Researcher: The target is a bacterial Asp23/Gls24 family envelope stress response protein.

Target sequence: MNDTIAGNLHVANDVLADMVGNAALECYGVVGMAAPNAADGIAKILPASRLRRGVVVTTTEVGVHVELYVVIEYGTNINTVSQNLVDQVTFALSEYARVPLDGVEVHVQGVKVRK

Starting minibinder: SLDDIERQIRITIIQENGVSSLTFDIELRNKNGDRATARAVQERPGERPEVFIKAPSEMLELAREVFRATLRIMGLN

Co-folded model of the target and the binder:
Amino acid sequence: MNDTIAGNLHVANDVLADMVGNAALECYGVVGMAAPNAADGIAKILPASRLRRGVVVTTTEVGVHVELYVVIEYGTNINTVSQNLVDQVTFALSEYARVPLDGVEVHVQGVKVRK
Amino acid sequence: SLDDIERQIRITIIQENGVSSLTFDIELRNKNGDRATARAVQERPGERPEVFIKAPSEMLELAREVFRATLRIMGLN
């Protein structure tokens, strides 16, 4: 059985990024996704059609490594939010792609204050 | 007082092999253009973070107070 598809994992990584972005938005305390290139100034929340721009999926020998770029709500417990994000991403990758999570980085690009 | 200080907060959390580390960065800027920065690094959960503050002497006490309050509010103390 020949099961070779050139570039298949790269295409899957874009799909994984969309899945991960949606999973991240479901986490309590996450206000939205942000782009990684916002080094200075106020991070802009990405529109729903571009969530994957806040997610970088890299193939590793074990599975995938994920970088998340998010904006969170001020006053949330950062350890709880980060663990919830890791759990949701792990679940999404396992449920929909059957791919193990090798490691994760969560980059909080900004913190939003509610009035 | 609250409107006199702009805050920028960035947090990096890395989790590999079941071990999480966290870097918390905050930059404060007053209306005069003076800047203070603080970084807290927690290499393992439950450990006391190492804290570094760089501020003009006139802002140092304010920066310490704002940084400590922000860490407490975000659950790092």

Modeller: Every structure here, and every gain, loss or lack of effect, is computed rather than measured.

Researcher: What does I73→E, in the binder's first helix, do?

Modeller: It is expected to help. The isoleucine lies against target Y74 and G75, while glutamate keeps only the Y74 contact. The position may suit a side chain that can touch the ring and leave a charged tip in water, though the contacts alone don't explain the gain. This mutant becomes the parent, the design on which further substitutions are made and judged.

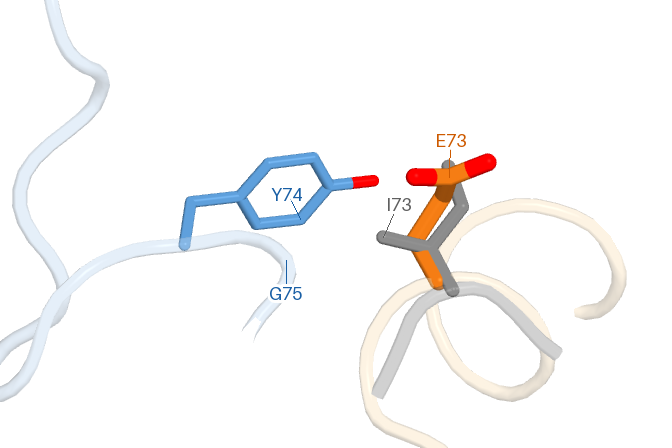
Binder I73→E, with the old side chain in gray, the new one in orange, and target Y74 and G75 in blue. Dashes in these pictures mark polar contacts in a single prediction; some don't hold up in repeat predictions, and the text doesn't count them.

Researcher: And M74→Y, next to it?

Modeller: That is expected to hurt badly. Binder M74 nestles against target I72, Y74 and G75, and its backbone hydrogen-bonds to that of target I78. The tyrosine mutant has no reliable placement on the target. A rigid ring probably cannot follow a contour that flexible methionine fits.

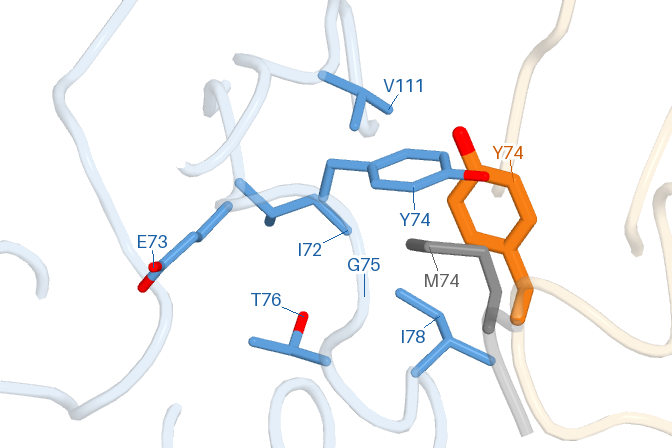
Binder M74→Y, shown with target I72, Y74, G75 and I78.

Researcher: What about M74→E?

Modeller: Glutamate, too, is expected to hurt greatly, and the binding arrangement becomes uncertain. It is unbranched like methionine, but it would bring a charge against target I72, where shedding water is likely to be costly.

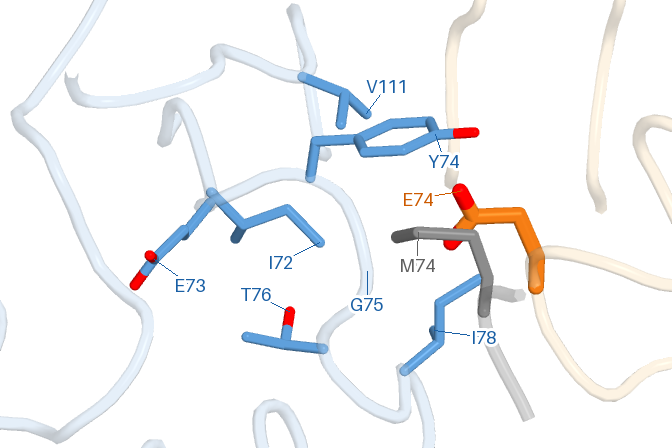
Binder M74→E amid target I72, Y74, G75 and I78.

Researcher: How does Q15→R fare, in the binder's first strand?

Modeller: On this parent, it is expected to hurt severely. Glutamine rests on target V86 while its backbone pairs with target V104. With arginine, no dependable complex emerges, so it is unclear whether length or charge is responsible.

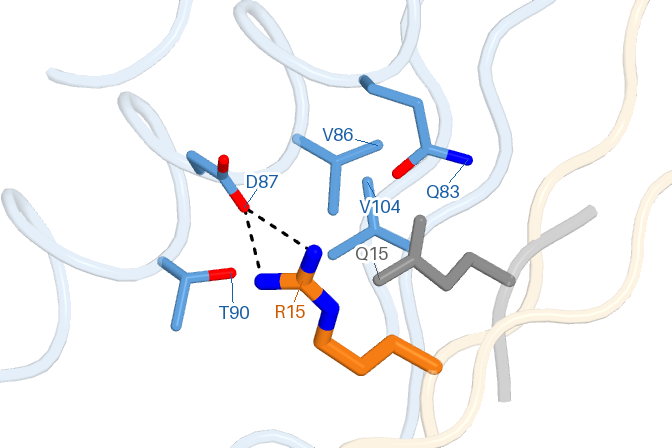
Binder Q15→R near target Q83, V86, D87 and V104.

Researcher: And I9→G, earlier in that strand?

Modeller: It is expected to hurt a great deal. Binder I9 touches target Y74 and V111 in the parent, whereas the mutant cannot be placed with confidence. Glycine removes the hydrophobic side chain and favors strands poorly, and either could matter.

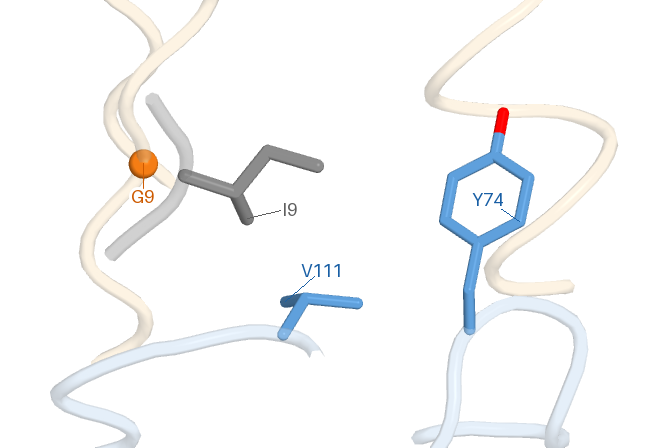
Binder I9→G beside target Y74 and V111.

Researcher: What happens with I9→V?

Modeller: Even this small change is expected to hurt sharply, leaving the docking uncertain. Valine keeps the branching and strand preference of isoleucine but has one carbon fewer. That suggests reach toward target Y74 and V111 matters.

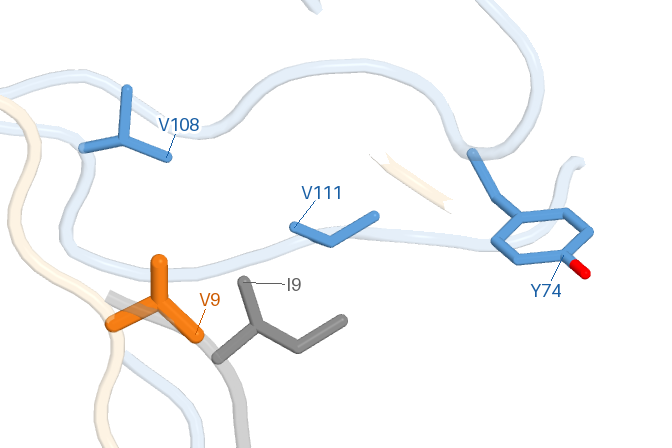
Binder I9→V with target Y74, V108 and V111.

Researcher: What of E16→M, farther along the strand?

Modeller: Little change is expected. Glutamate only grazes target H65, D102 and G103. Methionine settles against H65, and binder M74 picks up a contact with target V111, but the added packing brings no clear benefit. The parent keeps E16.

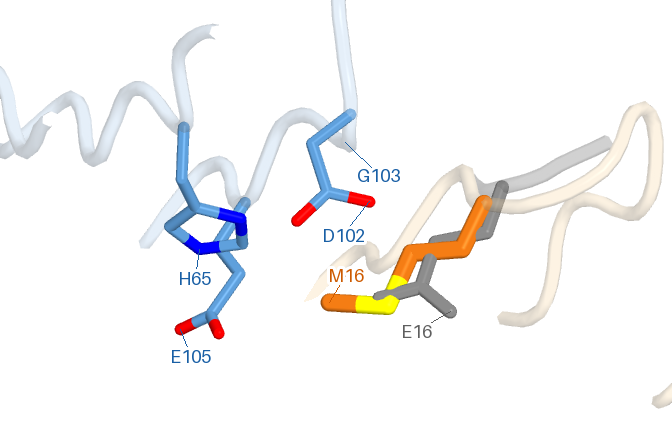
Binder E16→M near target H65, D102, G103 and E105.

Researcher: And R10→D, in the same strand?

Modeller: This one is expected to hurt heavily. Arginine merely brushes target A38, V108 and Q109, yet the mutant has no convincing bound arrangement. Such light contacts don't account for the loss. Aspartate's low preference for strands is one possible cause, and the charge reversal is another.

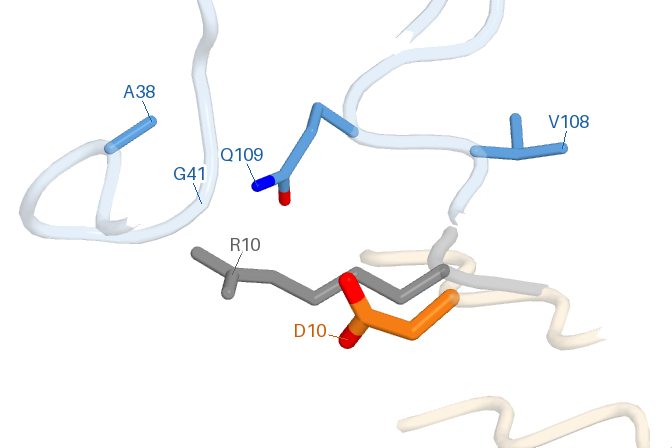
Binder R10→D alongside target A38, G41, V108 and Q109.

Researcher: Back at binder position 9, what does I9→W do?

Modeller: Tryptophan is expected to hurt badly, with no trustworthy fit to the target. Its double ring may be too bulky for the space isoleucine fills by target Y74 and V111. Taken with glycine and valine, it points to a narrow size preference.

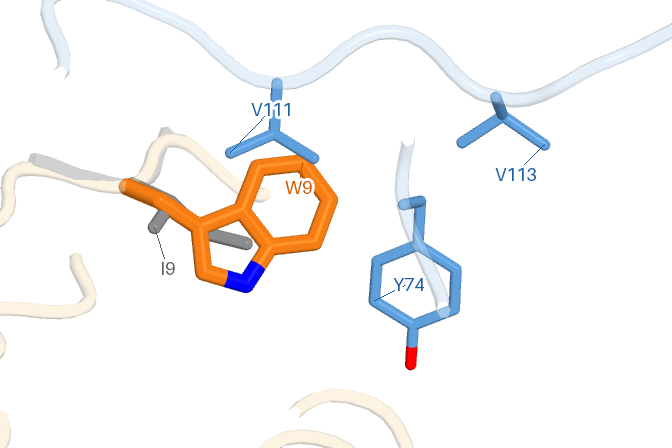
Binder I9→W, laid onto the parent's pose, with target Y74, V111 and V113.

Researcher: How about M74→S in the helix?

Modeller: It is expected to hurt severely, and the binder's position is again unresolved. Serine is probably too short and polar to replace methionine against target I72, Y74 and G75. All three replacements are consistent with a need for a long, flexible, nonpolar side chain.

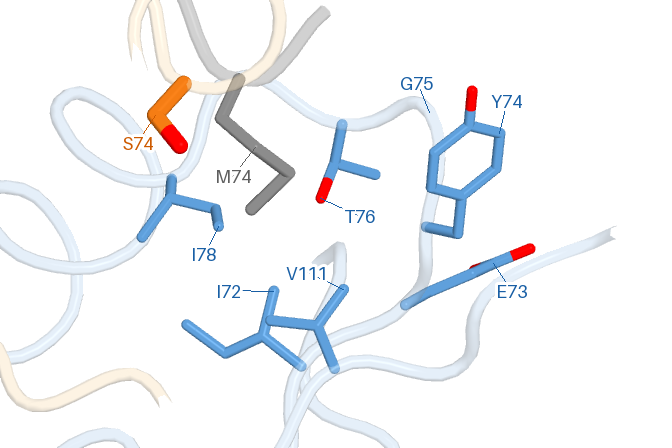
Binder M74→S among target I72, Y74, G75 and I78.

Researcher: And Q15→K in the first strand?

Modeller: Like arginine, lysine is expected to hurt this parent greatly. There is no reliable complex to show what becomes of glutamine's contacts with target V86 and V104. A long, positive side chain seems poorly tolerated in this background.

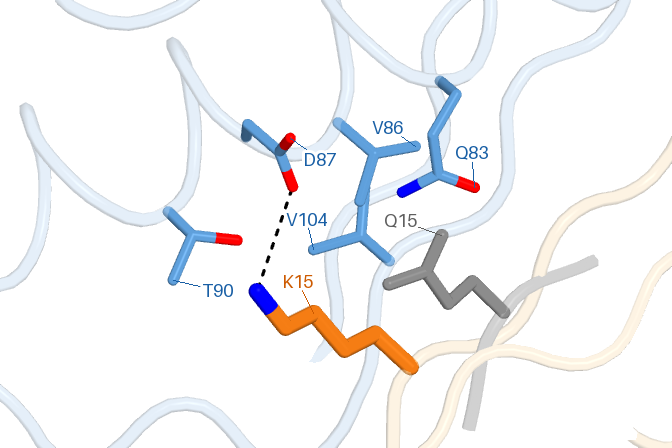
Binder Q15→K with target Q83, V86, D87 and V104.

Researcher: What does I11→M do, in the middle of that strand?

Modeller: That substitution is expected to hurt a lot. Isoleucine contacts target I78 and V108 and pairs with the V108 backbone, while the mutant finds no well-defined placement. Methionine's longer reach might crowd a spot where the two strands must come close.

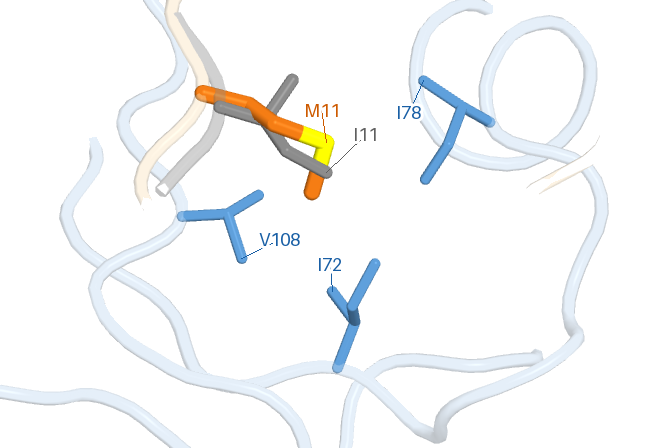
Binder I11→M next to target I72, I78 and V108.

Researcher: And I13→F, two residues along?

Modeller: Phenylalanine is expected to help. Isoleucine meets target I78, S82 and V106. The ring gives up I78 and reaches V86, keeping the other two contacts and the backbone hydrogen bond to V106. Binder Q15 leaves target V86 and hydrogen-bonds to target Q83, while binder R10 gains a hydrogen bond to the backbone of target A38. The ring may better fill the space between the target's helix and strand. This mutant is the new parent.

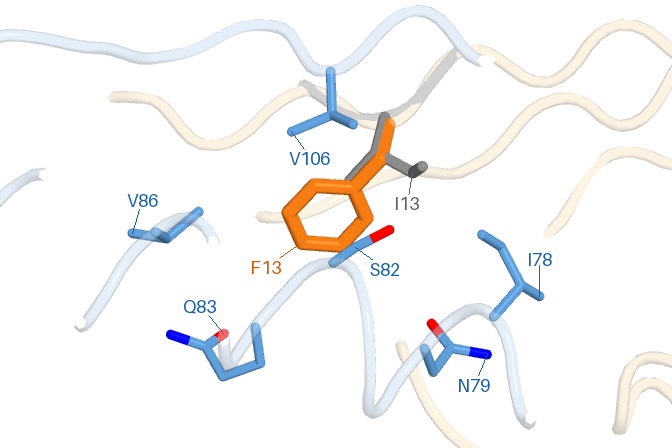
Binder I13→F with target I78, S82, Q83, V86 and V106.

Researcher: What about A69→E, in the binder's first helix?

Modeller: It is also expected to help, and it carries forward. Both alanine and glutamate only skim target Y74, so the contacts offer no explanation. A more polar helix surface or the altered overall charge might contribute.

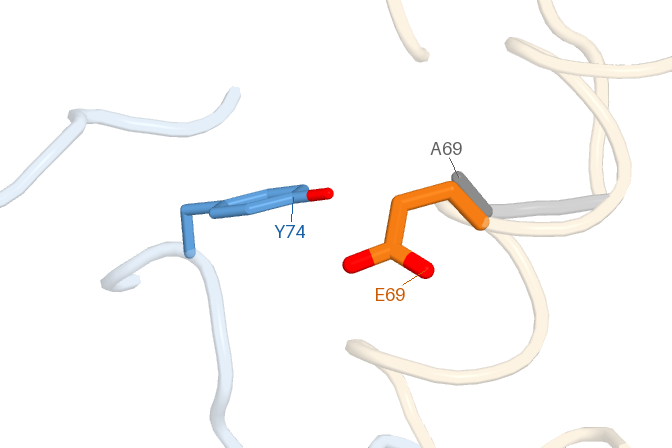
Binder A69→E near target Y74.

Researcher: How does I11→A come out?

Modeller: Alanine is expected to help, and it joins the parent. It retains isoleucine's contacts with target I78 and V108, including the backbone pairing. Binder T12 now lies against target H107 and hydrogen-bonds to it, and binder F13, whose contacts vary between models, shifts from target V106 toward V86. A small side chain may let the strands settle together more easily. That would fit the methionine result, although that mutant has a different parent.

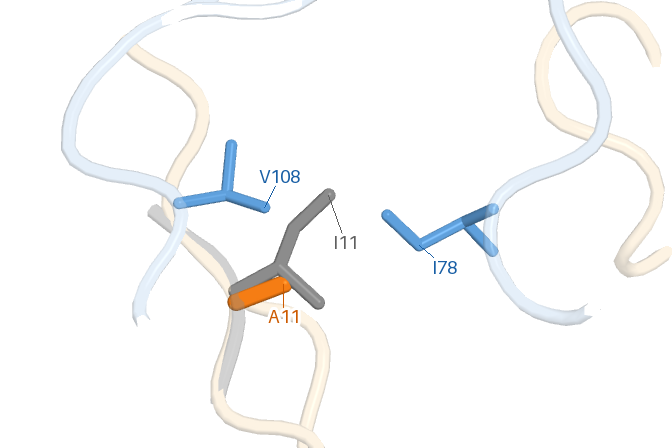
Binder I11→A beside target I78 and V108.

Researcher: What does Q15→R do on this parent?

Modeller: Here it is expected to make little difference. Arginine exchanges glutamine's hydrogen bond to target Q83 for contact with V86, and the backbone pairing with target V104 persists. The parent keeps Q15. The earlier large penalty thus depends on the background: binder F13, E69 and A11 may make the interface more forgiving, but none can be singled out.

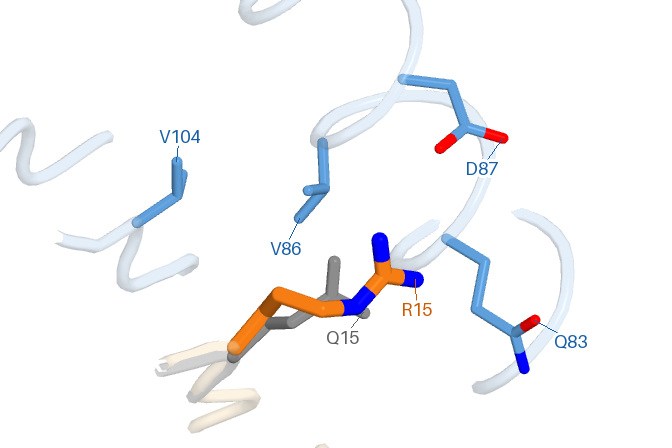
Binder Q15→R alongside target Q83, V86, D87 and V104.

Researcher: And R7→Y, early in the first strand?

Modeller: Tyrosine is expected to hurt. Arginine both lies along target Y74 and hydrogen-bonds to it, whereas the new ring hardly reaches it. Arginine's flexible stem and polar tip seem better suited to engaging that residue, so R7 stays.

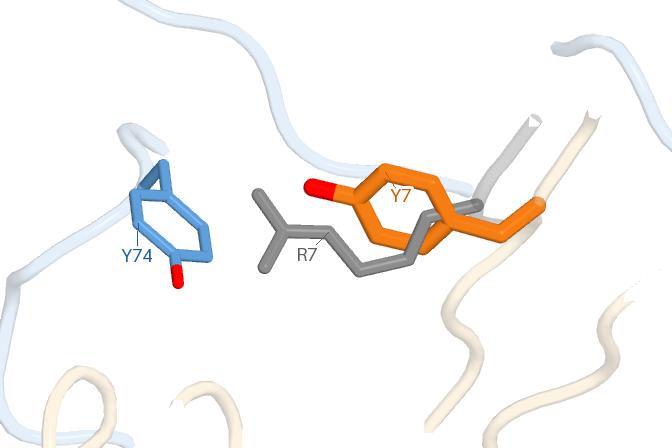
Binder R7→Y next to target Y74.

Researcher: Which design ranks best overall?

Modeller: The one combining I11→A, I13→F, A69→E and I73→E. It ranks far above the start, and its interface is predicted with confidence.

Its sequence: SLDDIERQIRATFIQENGVSSLTFDIELRNKNGDRATARAVQERPGERPEVFIKAPSEMLELAREVFRETLREMGLN

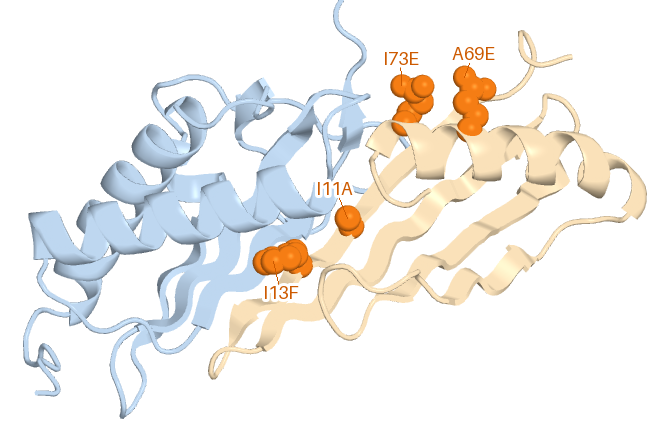
The whole complex, with the target in pale blue, the binder in pale orange and the side chains that differ from the start as orange spheres.

Researcher: What does this target want from a binder?

Modeller: The predictions favor a strand that pairs with the target's own, with binder positions 11, 13 and 15 forming backbone hydrogen bonds to target V108, V106 and V104. Along it, they favor small alanine at 11 and an aromatic ring at 13 against target S82, Q83 and V86. Glutamine at 15 and threonine at 12 supply hydrogen bonds to target Q83 and H107, respectively.

Around target Y74, the preferred binder residues are arginine at 7, isoleucine at 9 and flexible, nonpolar methionine at 74, with glutamates at 69 and 73. Binder L22, F24 and L76 add hydrophobic cover for target I78, though no mutant tests them.

The predictions argue against shrinking or enlarging binder I9, putting tyrosine, glutamate or serine in place of M74, and using tyrosine at 7, aspartate at 10 or methionine at 11. A long, positive side chain at 15 is neutral at best, and extra packing from methionine at 16 brings no expected gain.